# Fitting an antibody to a bacterial cupin domain

The antibody covers a patch of strands and loops on a cupin domain-containing (S)-ureidoglycine aminohydrolase from Burkholderiales. This surface mixes aromatic and aliphatic side chains with charges of both signs. Nothing here has been tested at the bench: every structure and every effect on binding is a model's prediction.

Target: MSIQKLESSSVAPTHTLPDWGAVGLPLGEPVCQLRGQKMVLPLNNQPEVGLWECSPGRFRRQVVSAETMHVLSGDAVFTPDGGAPVALCQGDVYFFPANTTGEWEIRSTMRKVYVLFKQD

Starting antibody Fv: VH: EVQLVQSGGDLVQPGGSLRLSCAVSGFSFSNYFMTWVRQAPGRGLEWVSLIENSDFTLYADSVKGRFTISRDNSKNTLYLQMNSLRVEDTAVYYCARLKFDDYSANKFDYWGQGTLVTVSS VL: DIQMTQSPSALSASVGDRVTITCQASQDVKNKLNWYQQKPGKAPKLLIYDANTLHTGVPSRFSGGGSGTDFTFTISSLQPEDIATYYCHQDVYENNTFGQGTKVELK

Co-folded model of the target and the binder:
């Protein structure tokens, strides 16, 4: 297994990131648009590691796996179902347990590095 | 092994009701979203509805207001309640597991065997 | 709604042939494009997701490509067990649509 790198993750211009299209469950307008780049990992992509960028808007989180994320730029609020809002700020690292459901509000274009701990 | 086993298909008259079931095993059901897809005889696939691992649901316009998707996580079973059935609802109905996240397309990675619903006089 | 158009609607090929199917979306779907295989009387089976990523356990003779509106699905060397109908599937926004299918038969 060789060392893998996501080049220029914090500084790469948005237009150079692969276009992932709109979020799957938007909550009105504007509809968040996604860009990102996944690492190609030899261990069947487990964990999954990647760069993710999301334009402003609101949408429902559609991730059942546990996730660690490091916010590189922008800001957002995540409101867990039945819970209090959590602000996500540039520079901070957050861990979302498996089966965390709720709503995102992306307030300014947010870029993060993420690690998904996929369940079999 | 992942298994999705369907039941409840029948012949019904227009305006009738029917409830489809999809019993699952081989995975942690409560951790996955689920979907229904149908296929009219000789036709292609048509998405019908989805339900996440909580109470959030979505419906195709063609069935909205008439069909209700639900799940019982304690019984590992997905349901589709179909009311006000029409002839054009005649199809094989498949349940499928939705592998879904904010990082890739929705994909239906495991499917049930299908159950036929026929709506005719 | 986004319409998905597959070409051809049917084809005949011999064992060992390269088979190529195309799928065209009426709007830009980025890389959110999946491919399924359906054998007669059976449920569909996921082969490829995100345009070009093979699902676990899928033989390497299957591949996908493209982005935006134009996508391809290729079987590099057709095997008898590959006789099936193949569907593309897009998932942009809340709209899930399938192509009309391409039936692959042995010559």
């Amino acid at each position: 297994m060789s060392i893998q790198k996501l080049e220029s993750s914090s500084v790469a211009p948005t237009h150079t990131l692969p276009d992932w299209g709109a979020v799957g469950l938007p909550l009105g307008e504007p509809v968040c648009q996604l860009r990102g780049q996944k690492m190609v990992l030899p261990l069947n992509n487990q964990p999954e590691v990647g760069l993710w960028e999301c334009s402003p808007g609101r949408f429902r989180r559609q991730v059942v796996s546990a996730e660690t994320m490091h916010v590189l730029s922008g800001d957002a609020v995540f409101t867990p179902d039945g819970g209090a809002p959590v602000a996500l700020c540039q520079g901070d690292v957050y861990f979302f347990p498996a089966n965390t459901t709720g709503e995102w509000e992306i307030r300014s274009t947010m870029r993060k590095v993420y690690v998904l701990f996929k369940q079999d | 092994e992942v298994q999705l086993v369907q039941s409840g298909g029948d012949l019904v008259q227009p305006g009738g009701s029917l409830r489809l079931s999809c019993a699952v095993s081989g995975f942690s059901f409560s951790n996955y979203f689920m979907t229904w897809v149908r296929q009219a005889p000789g036709r292609g696939l048509e998405w019908v509805s989805l339900i996440e691992n909580s109470d959030f649901t979505l419906y195709a316009d063609s069935v909205k207001g008439r069909f209700t998707i639900s799940r019982d996580n304690s019984k590992n079973t997905l349901y589709l309640q179909m009311n006000s059935l029409r002839v054009e609802d005649t199809a094989v109905y498949y349940c499928a597991r939705l592998k879904f996240d904010d990082y890739s397309a929705n994909k239906f990675d495991y499917w049930g065997q299908g159950t036929l619903v026929t709506v005719s006089s | 709604d986004i319409q998905m158009t597959q070409s051809p609607s049917a084809l005949s090929a011999s064992v060992g042939d390269r088979v190529t199917i195309t799928c065209q979306a009426s709007q830009d779907v980025k890389n959110k494009l999946n491919w399924y295989q359906q054998k007669p009387g059976k449920a569909p089976k996921l082969l490829i997701y995100d345009a070009n990523t093979l699902h676990t356990g899928v033989p390497s003779r299957f591949s996908g490509g493209g982005s935006g509106t134009d996508f391809t699905f290729t079987i590099s060397s057709l095997q008898p067990e590959d006789i099936a109908t193949y569907y593309c599937h897009q998932d942009v926004y809340e709209n899930n649509t399938f192509g009309q299918g391409t039936k692959v038969e042995l010559k």

Heavy-chain residues carry the prefix H:, light-chain residues L:, and target residues none. Numbering runs sequentially along each chain rather than following an antibody scheme. Each round edits the incumbent, the best design so far, and is compared with it.

## Round 1

What happens when H:Asp101 to Trp is paired with H:Tyr103 to Phe?

Result: The variant ranks lower, and the model cannot place it reliably. In the incumbent, H:Tyr103 of CDR-H3 nestles among Trp20, Trp52, Tyr114 and Leu116 and hydrogen-bonds to Glu67 and Lys112. Phe lacks the hydroxyl for those bonds. Trp may also crowd position 101, whose backbone bonds to that of Gln62. Either edit could be responsible.

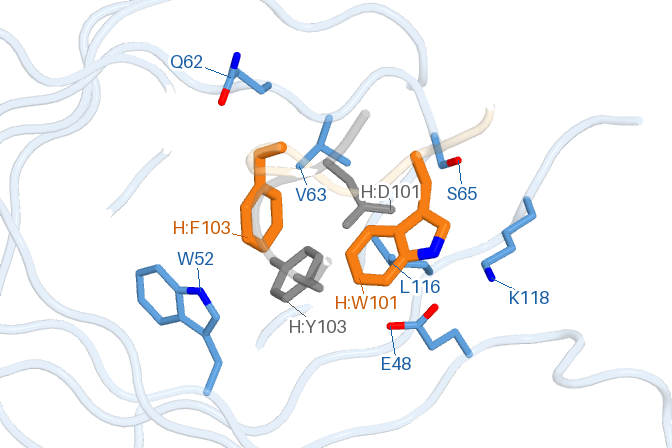
H:Tyr103 to Phe and H:Asp101 to Trp are overlaid on the incumbent's pose near Trp52, Gln62 and Val63, with old side chains gray, new ones orange and target residues blue. Here and below, any dashes link polar atoms that lie close in one sampled model; some don't hold up in repeat predictions, and the text doesn't count them.

## Round 2

How does the design respond to H:Phe33 to Gly, H:Ser54 to Asp and H:Phe56 to Pro?

Result: The set is computed to be unfavorable, and no dependable pose emerges. It removes rings that rest against Gln62 and Val64 (H:Phe33) and Arg60 (H:Phe56). It also puts an acid near both Arg60 and Asp81. Lost packing is a plausible cause.

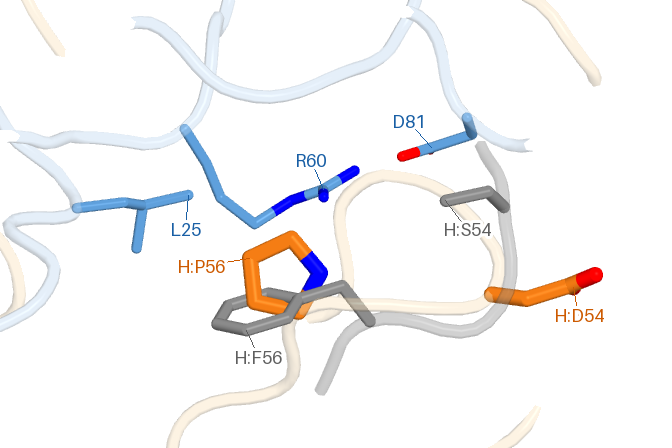
H:Phe56 to Pro and H:Ser54 to Asp are overlaid near Leu25, Arg60 and Asp81.

## Round 3

What follows from H:Asp102 to Glu with L:Lys30 to Tyr?

Result: The ranking is essentially unchanged, so the incumbent stays. The antibody repositions, and H:Glu102 trades a hydrogen bond to the Gln62 backbone for a salt bridge with Lys118, close to the like charge of Glu48. L:Tyr30 gives up the salt bridge to Asp19 and lies against Ala22, Val31 and Gln33. Gains and losses appear to cancel.

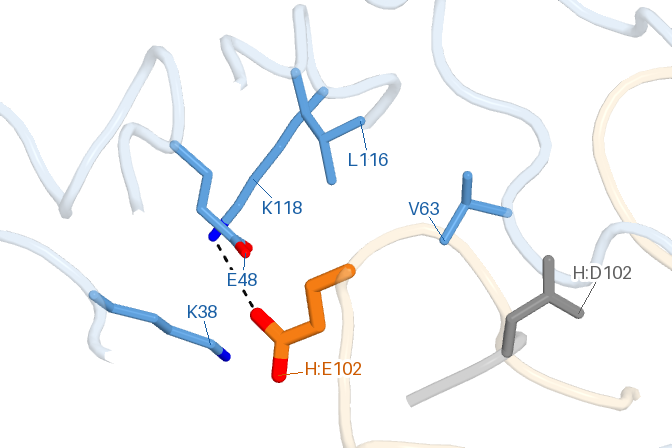
H:Asp102 to Glu appears near Glu48 and Lys118, with the old binder overlaid on the new pose.

## Round 4

Where do H:Asn31 to His, H:Phe100 to Leu and H:Asp102 to Glu leave the design?

Result: It ranks lower, with its placement uncertain. The edits touch a hydrogen bond from H:Asn31 to Asn99 and the contacts of H:Phe100 and H:Asp102 with Gln62. Since Glu at 102 also features in the level outcome of round 3, it cannot simply take the blame.

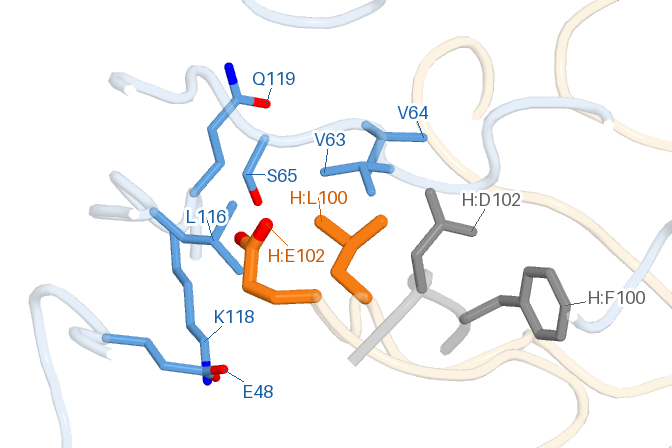
H:Asp102 to Glu and H:Phe100 to Leu are overlaid near Val63, Val64 and Lys118.

## Round 5

What is the effect of H:Asp101 to Ser, L:Lys30 to Arg and L:Glu94 to Tyr?

Result: The combination is computed to be unfavorable and yields no trustworthy complex. Arg keeps the charge that pairs L:Lys30 with Asp19, Ser could in principle keep the backbone bond to Gln62, and L:Glu94 only grazes Gly24 and Pro26. The contacts leave this decline unexplained.

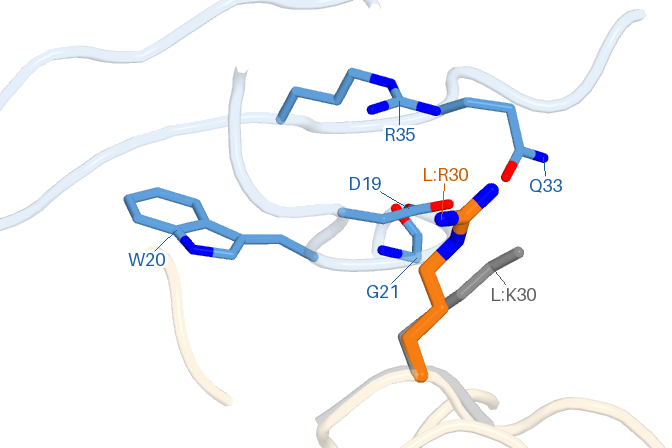
L:Lys30 to Arg is overlaid near Asp19, Trp20 and Gly21.

## Round 6

How do H:Phe33 to His, H:Phe100 to His, H:Tyr103 to Glu and L:Glu94 to Leu fare together?

Result: They rank lower, and the binding geometry is unresolved. Both rings touching Gln62 become more polar, while Glu at 103 brings a negative charge to a site shared by aromatic rings and the acidic Glu67. That mismatch is a reasonable suspect, though it is not tested alone.

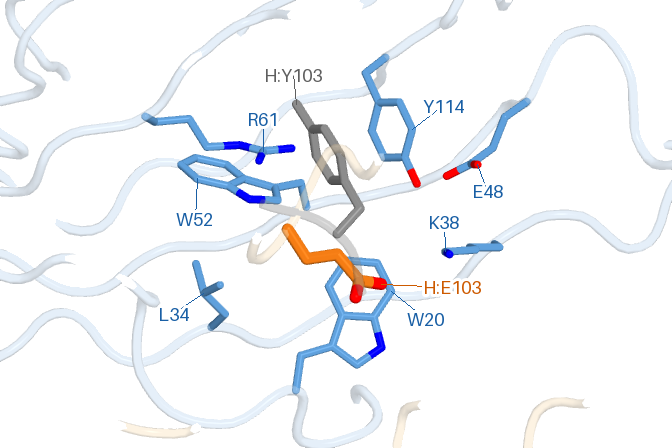
H:Tyr103 to Glu is shown with Trp20, Glu48, Trp52 and Tyr114.

## Round 7

What comes of H:Leu58 to Asn, H:Asp101 to Arg, H:Asp102 to Glu and L:Glu94 to Asp?

Result: The incumbent holds, as this variant ranks lower and cannot be docked with confidence. H:Leu58 and L:Glu94 merely brush the loop around Leu25. The changes beside Gln62 and Val63, including a charge reversal at 101, therefore seem likelier causes.

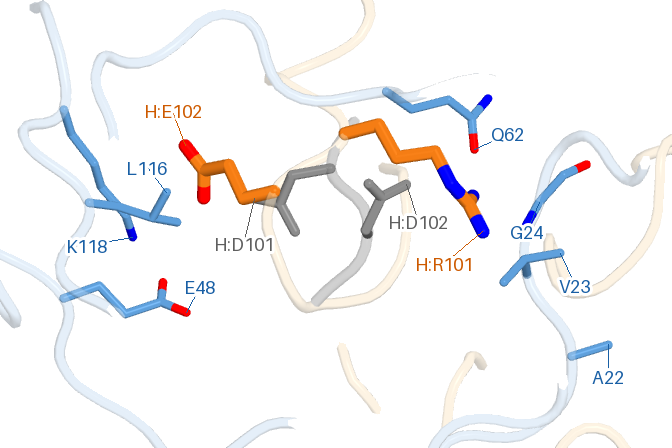
H:Asp102 to Glu and H:Asp101 to Arg are overlaid near Glu48, Gln62 and Lys118.

## Round 8

What does H:Phe100 to Trp do alongside H:Tyr103 to Asn?

Result: The pair is computed to be unfavorable, leaving the pose in doubt. Trp enlarges the ring beside Gln62. Asn can hydrogen-bond, but is probably too short to line the aromatic pocket and reach Glu67 as Tyr does.

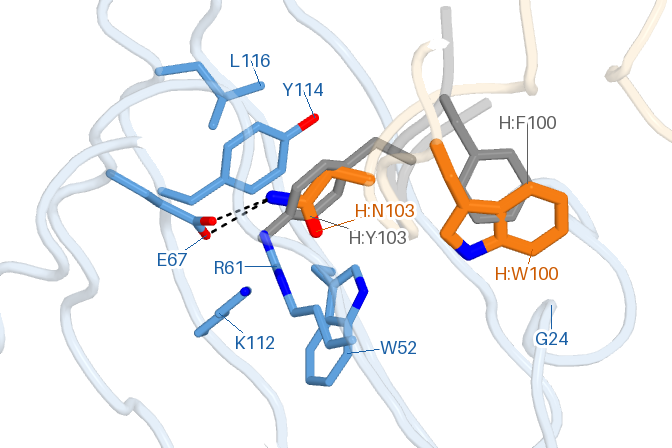
H:Tyr103 to Asn and H:Phe100 to Trp are shown with Trp52, Glu67, Lys112 and Tyr114.

## Round 9

How does CDR-H3 take H:Asp102 to Arg, H:Ser104 to Asp and H:Asn106 to His?

Result: The edited antibody ranks lower and finds no convincing fit. H:Ser104 and H:Asn106 only skim Lys38 and Gln62, respectively. H:Asp102 is more involved, bonding to the Gln62 backbone, and a long cation may suit its position poorly.

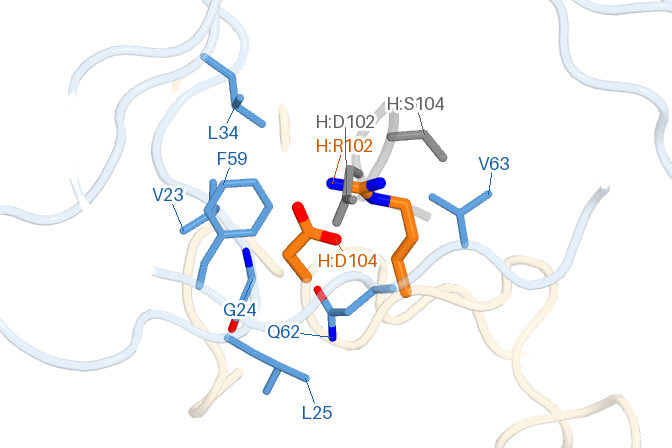
H:Asp102 to Arg and H:Ser104 to Asp are overlaid near Leu25, Gln62 and Val63.

## Round 10

What about H:Phe33 to Tyr with H:Asp102 to Asn?

Result: These edits are computed to be unfavorable, and the model settles on no reliable arrangement. Both residues touch Gln62 in the incumbent. One gains a hydroxyl and the other loses its charge, but the contacts do not reveal why such modest changes matter.

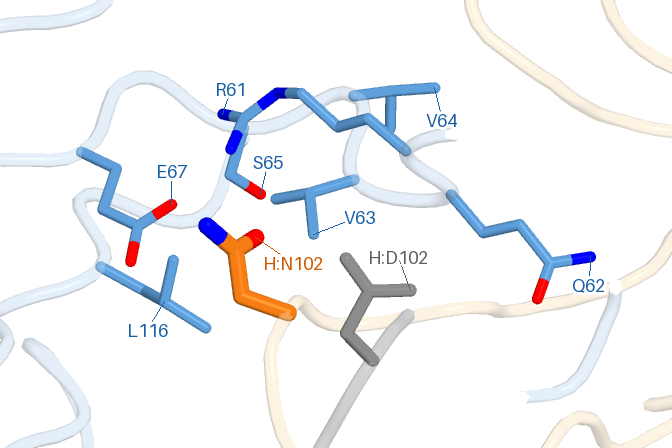
H:Asp102 to Asn is overlaid near Gln62, Val63 and Glu67.

## Round 11

What is the outcome of H:Ser30 to Arg, H:Asn53 to Leu, H:Phe56 to Pro and L:Tyr93 to Phe?

Result: The variant ranks about level and is not kept. The antibody moves, and none of the new side chains keeps a consistent hold on the target. The old contacts with Asn99, Arg60 and Val31 disappear, as does the salt bridge from H:Glu52 to Arg60. A new hydrogen bond from L:Tyr49 to Lys118 may partly compensate.

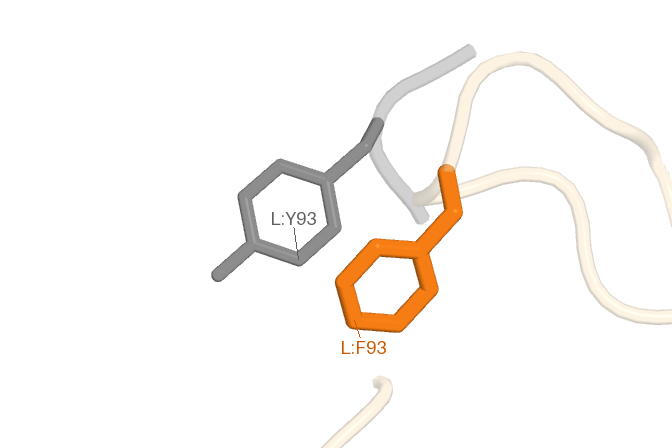
L:Tyr93 to Phe appears with the old binder overlaid on the new pose and no target residue near enough to draw.

## Round 12

What does H:Ser54 to Arg do on its own?

Result: It ranks higher and becomes the incumbent. The CDR-H2 serine lies at the fringe of Arg60 and Asp81, and the arginine makes no lasting contact. Elsewhere, the H:Asp102 backbone gains a hydrogen bond to Trp52, while H:Asn53 loses its bond to Asn99 and H:Asp101 its backbone bond to Gln62. The edit earns the credit, but the contacts offer no clear mechanism.

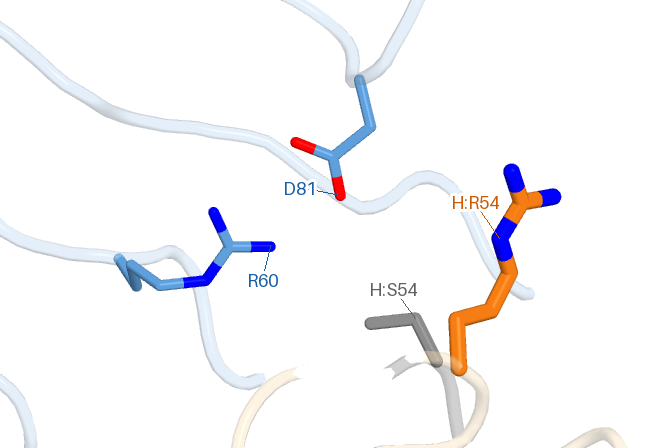
H:Ser54 to Arg is shown with Arg60 and Asp81.

## Round 13

How does H:Tyr32 to Phe compare?

Result: This single edit ranks lower, and the pose becomes unreliable. The CDR-H1 tyrosine makes only glancing contact with Val64 and Gln119. Its hydroxyl seems to matter, perhaps by supporting the loop's shape, although no target contact accounts for that.

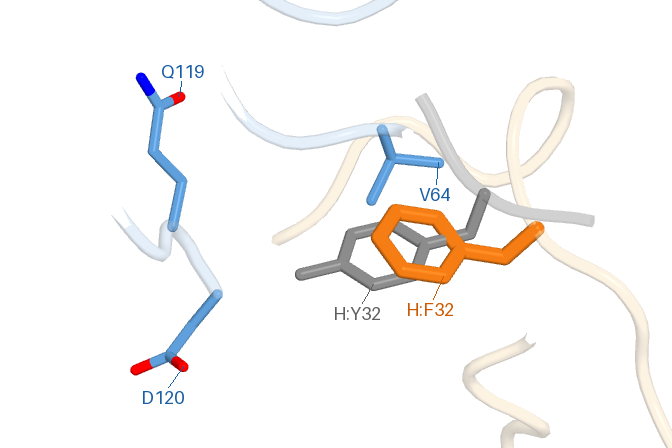
H:Tyr32 to Phe is shown with Val64, Gln119 and Asp120.

## Round 14

What happens with H:Phe33 to Leu, H:Phe56 to Tyr, H:Tyr103 to Lys and L:Glu94 to Thr?

Result: The design ranks far higher, and all four edits carry forward. H:Leu33 keeps the Gln62 contact and adds Leu25. H:Tyr56 extends from Leu25 to Leu27 and Arg60 and hydrogen-bonds to the Pro26 backbone. L:Thr94 meets Pro26, where Glu had no stable contact.

H:Lys103 still lies against Trp20, Trp52 and Tyr114 and forms a salt bridge with Glu67, despite the nearby positive charges of Arg61 and Lys112. Like Tyr, and unlike Phe, Glu or Asn, it combines reach with a hydrogen-bond donor. That and the fuller grip on the Leu25 loop may explain the gain, but no edit is isolated.

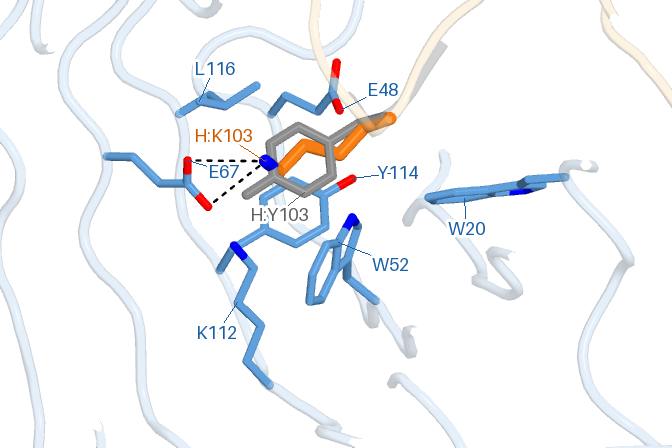
H:Tyr103 to Lys is shown with Trp20, Trp52, Glu67 and Tyr114.

## Round 15

Where does H:Tyr32 to Lys with L:Thr94 to Ile rank?

Result: It ranks far lower, without a credible pose. In this incumbent, H:Tyr32 rests on Val64 and L:Thr94 on Pro26. Round 13 makes the lost tyrosine the stronger suspect, though the bulkier Ile may contribute.

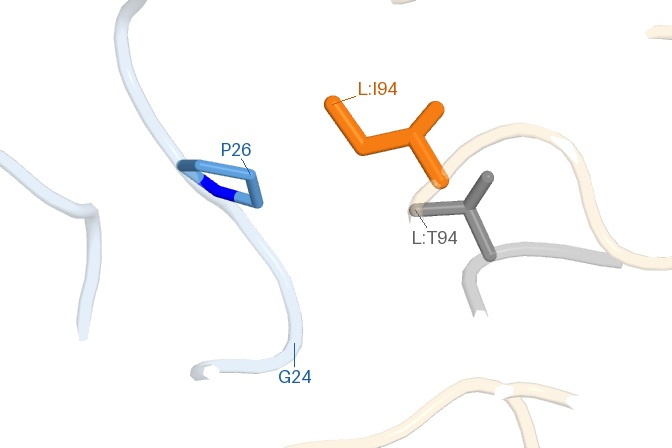
L:Thr94 to Ile is shown with Gly24 and Pro26.

## Round 16

What follows from H:Asn31 to His and H:Leu98 to Ala?

Result: The pair is computed to be favorable and joins the incumbent. H:His31 stays against Asn99 but loses the hydrogen bond, and position 98 has no regular target contact before or after. The contacts do not explain the gain. His at 31 also appears in the lower-ranked round 4, so its partners or the background probably matter.

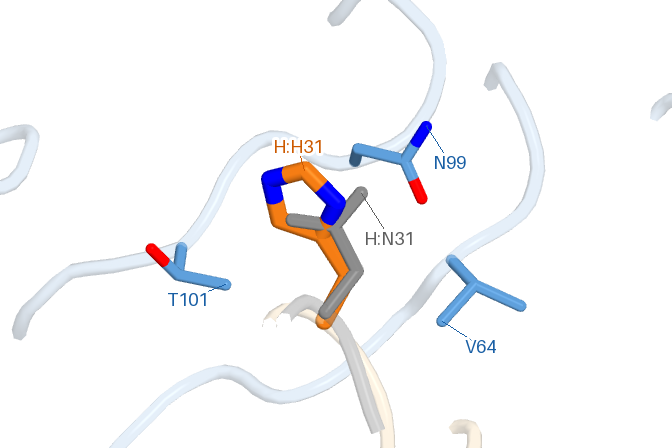
H:Asn31 to His is shown with Val64, Asn99 and Thr101.

## Round 17

How do H:Asp102 to Ile, L:Tyr93 to Phe and L:Asn96 to Ser perform?

Result: They rank higher and are retained. The antibody reseats, and H:Ile102 swaps a backbone bond to Trp52 for packing against Trp20, Trp52, Tyr114 and Leu116. A nonpolar side chain plausibly suits these neighbors better than the Asp, Glu, Arg or Asn tried earlier.

L:Phe93 picks up Ala22, while L:Ser96, like the Asn before it, has no persistent contact. H:Asn53 gains hydrogen bonds to Arg60 and Gln62, although H:Leu33 leaves Leu25 and H:Tyr56 leaves Arg60. Credit belongs to the set.

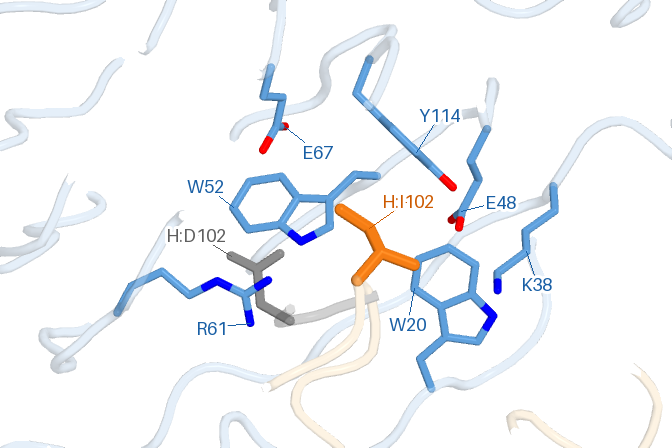
H:Asp102 to Ile is shown with Trp20, Trp52 and Tyr114.

## What the target wants

The best design combines the edits of rounds 12, 14, 16 and 17. It ranks far higher than the start, and its interface is predicted with confidence.

Final antibody Fv: VH: EVQLVQSGGDLVQPGGSLRLSCAVSGFSFSHYLMTWVRQAPGRGLEWVSLIENRDYTLYADSVKGRFTISRDNSKNTLYLQMNSLRVEDTAVYYCARAKFDIKSANKFDYWGQGTLVTVSS VL: DIQMTQSPSALSASVGDRVTITCQASQDVKNKLNWYQQKPGKAPKLLIYDANTLHTGVPSRFSGGGSGTDFTFTISSLQPEDIATYYCHQDVFTNSTFGQGTKVELK

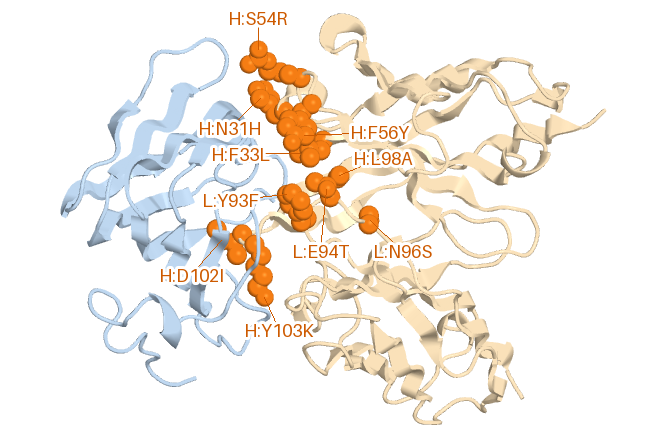
The final complex shows the target in pale blue, the binder in pale orange and side chains that differ from the start as orange spheres.

The predictions favor filling the hydrophobic site formed by Trp20, Trp52, Tyr114 and Leu116 from CDR-H3. H:Ile102 does this in the final pose. Beside it, a long side chain with a polar tip is preferred at 103, though H:Lys103 ends up resting on Trp20 without its earlier salt bridge.

Along the loop from Ala22 to Leu27, the favored design presents rings: L:Phe93, H:Phe100 and H:Tyr56, the last also bonding to the Pro26 backbone. Around Arg60, Gln62 and Asp81 it is mainly polar. H:Glu52 pairs with Arg60, H:Asn53 supplies hydrogen bonds, and H:Arg54 now pairs with Asp81 despite lying near Arg60. The light chain keeps salt bridges from L:Lys30 to Asp19 and from L:Asp50 to Lys38.

The clearest predicted warning is against replacing H:Tyr32, which sits on Val64. Acidic or short side chains at H:103 and substitutions at H:100 or H:101 also appear only in lower-ranked variants, but always with other edits, so those cautions are less certain.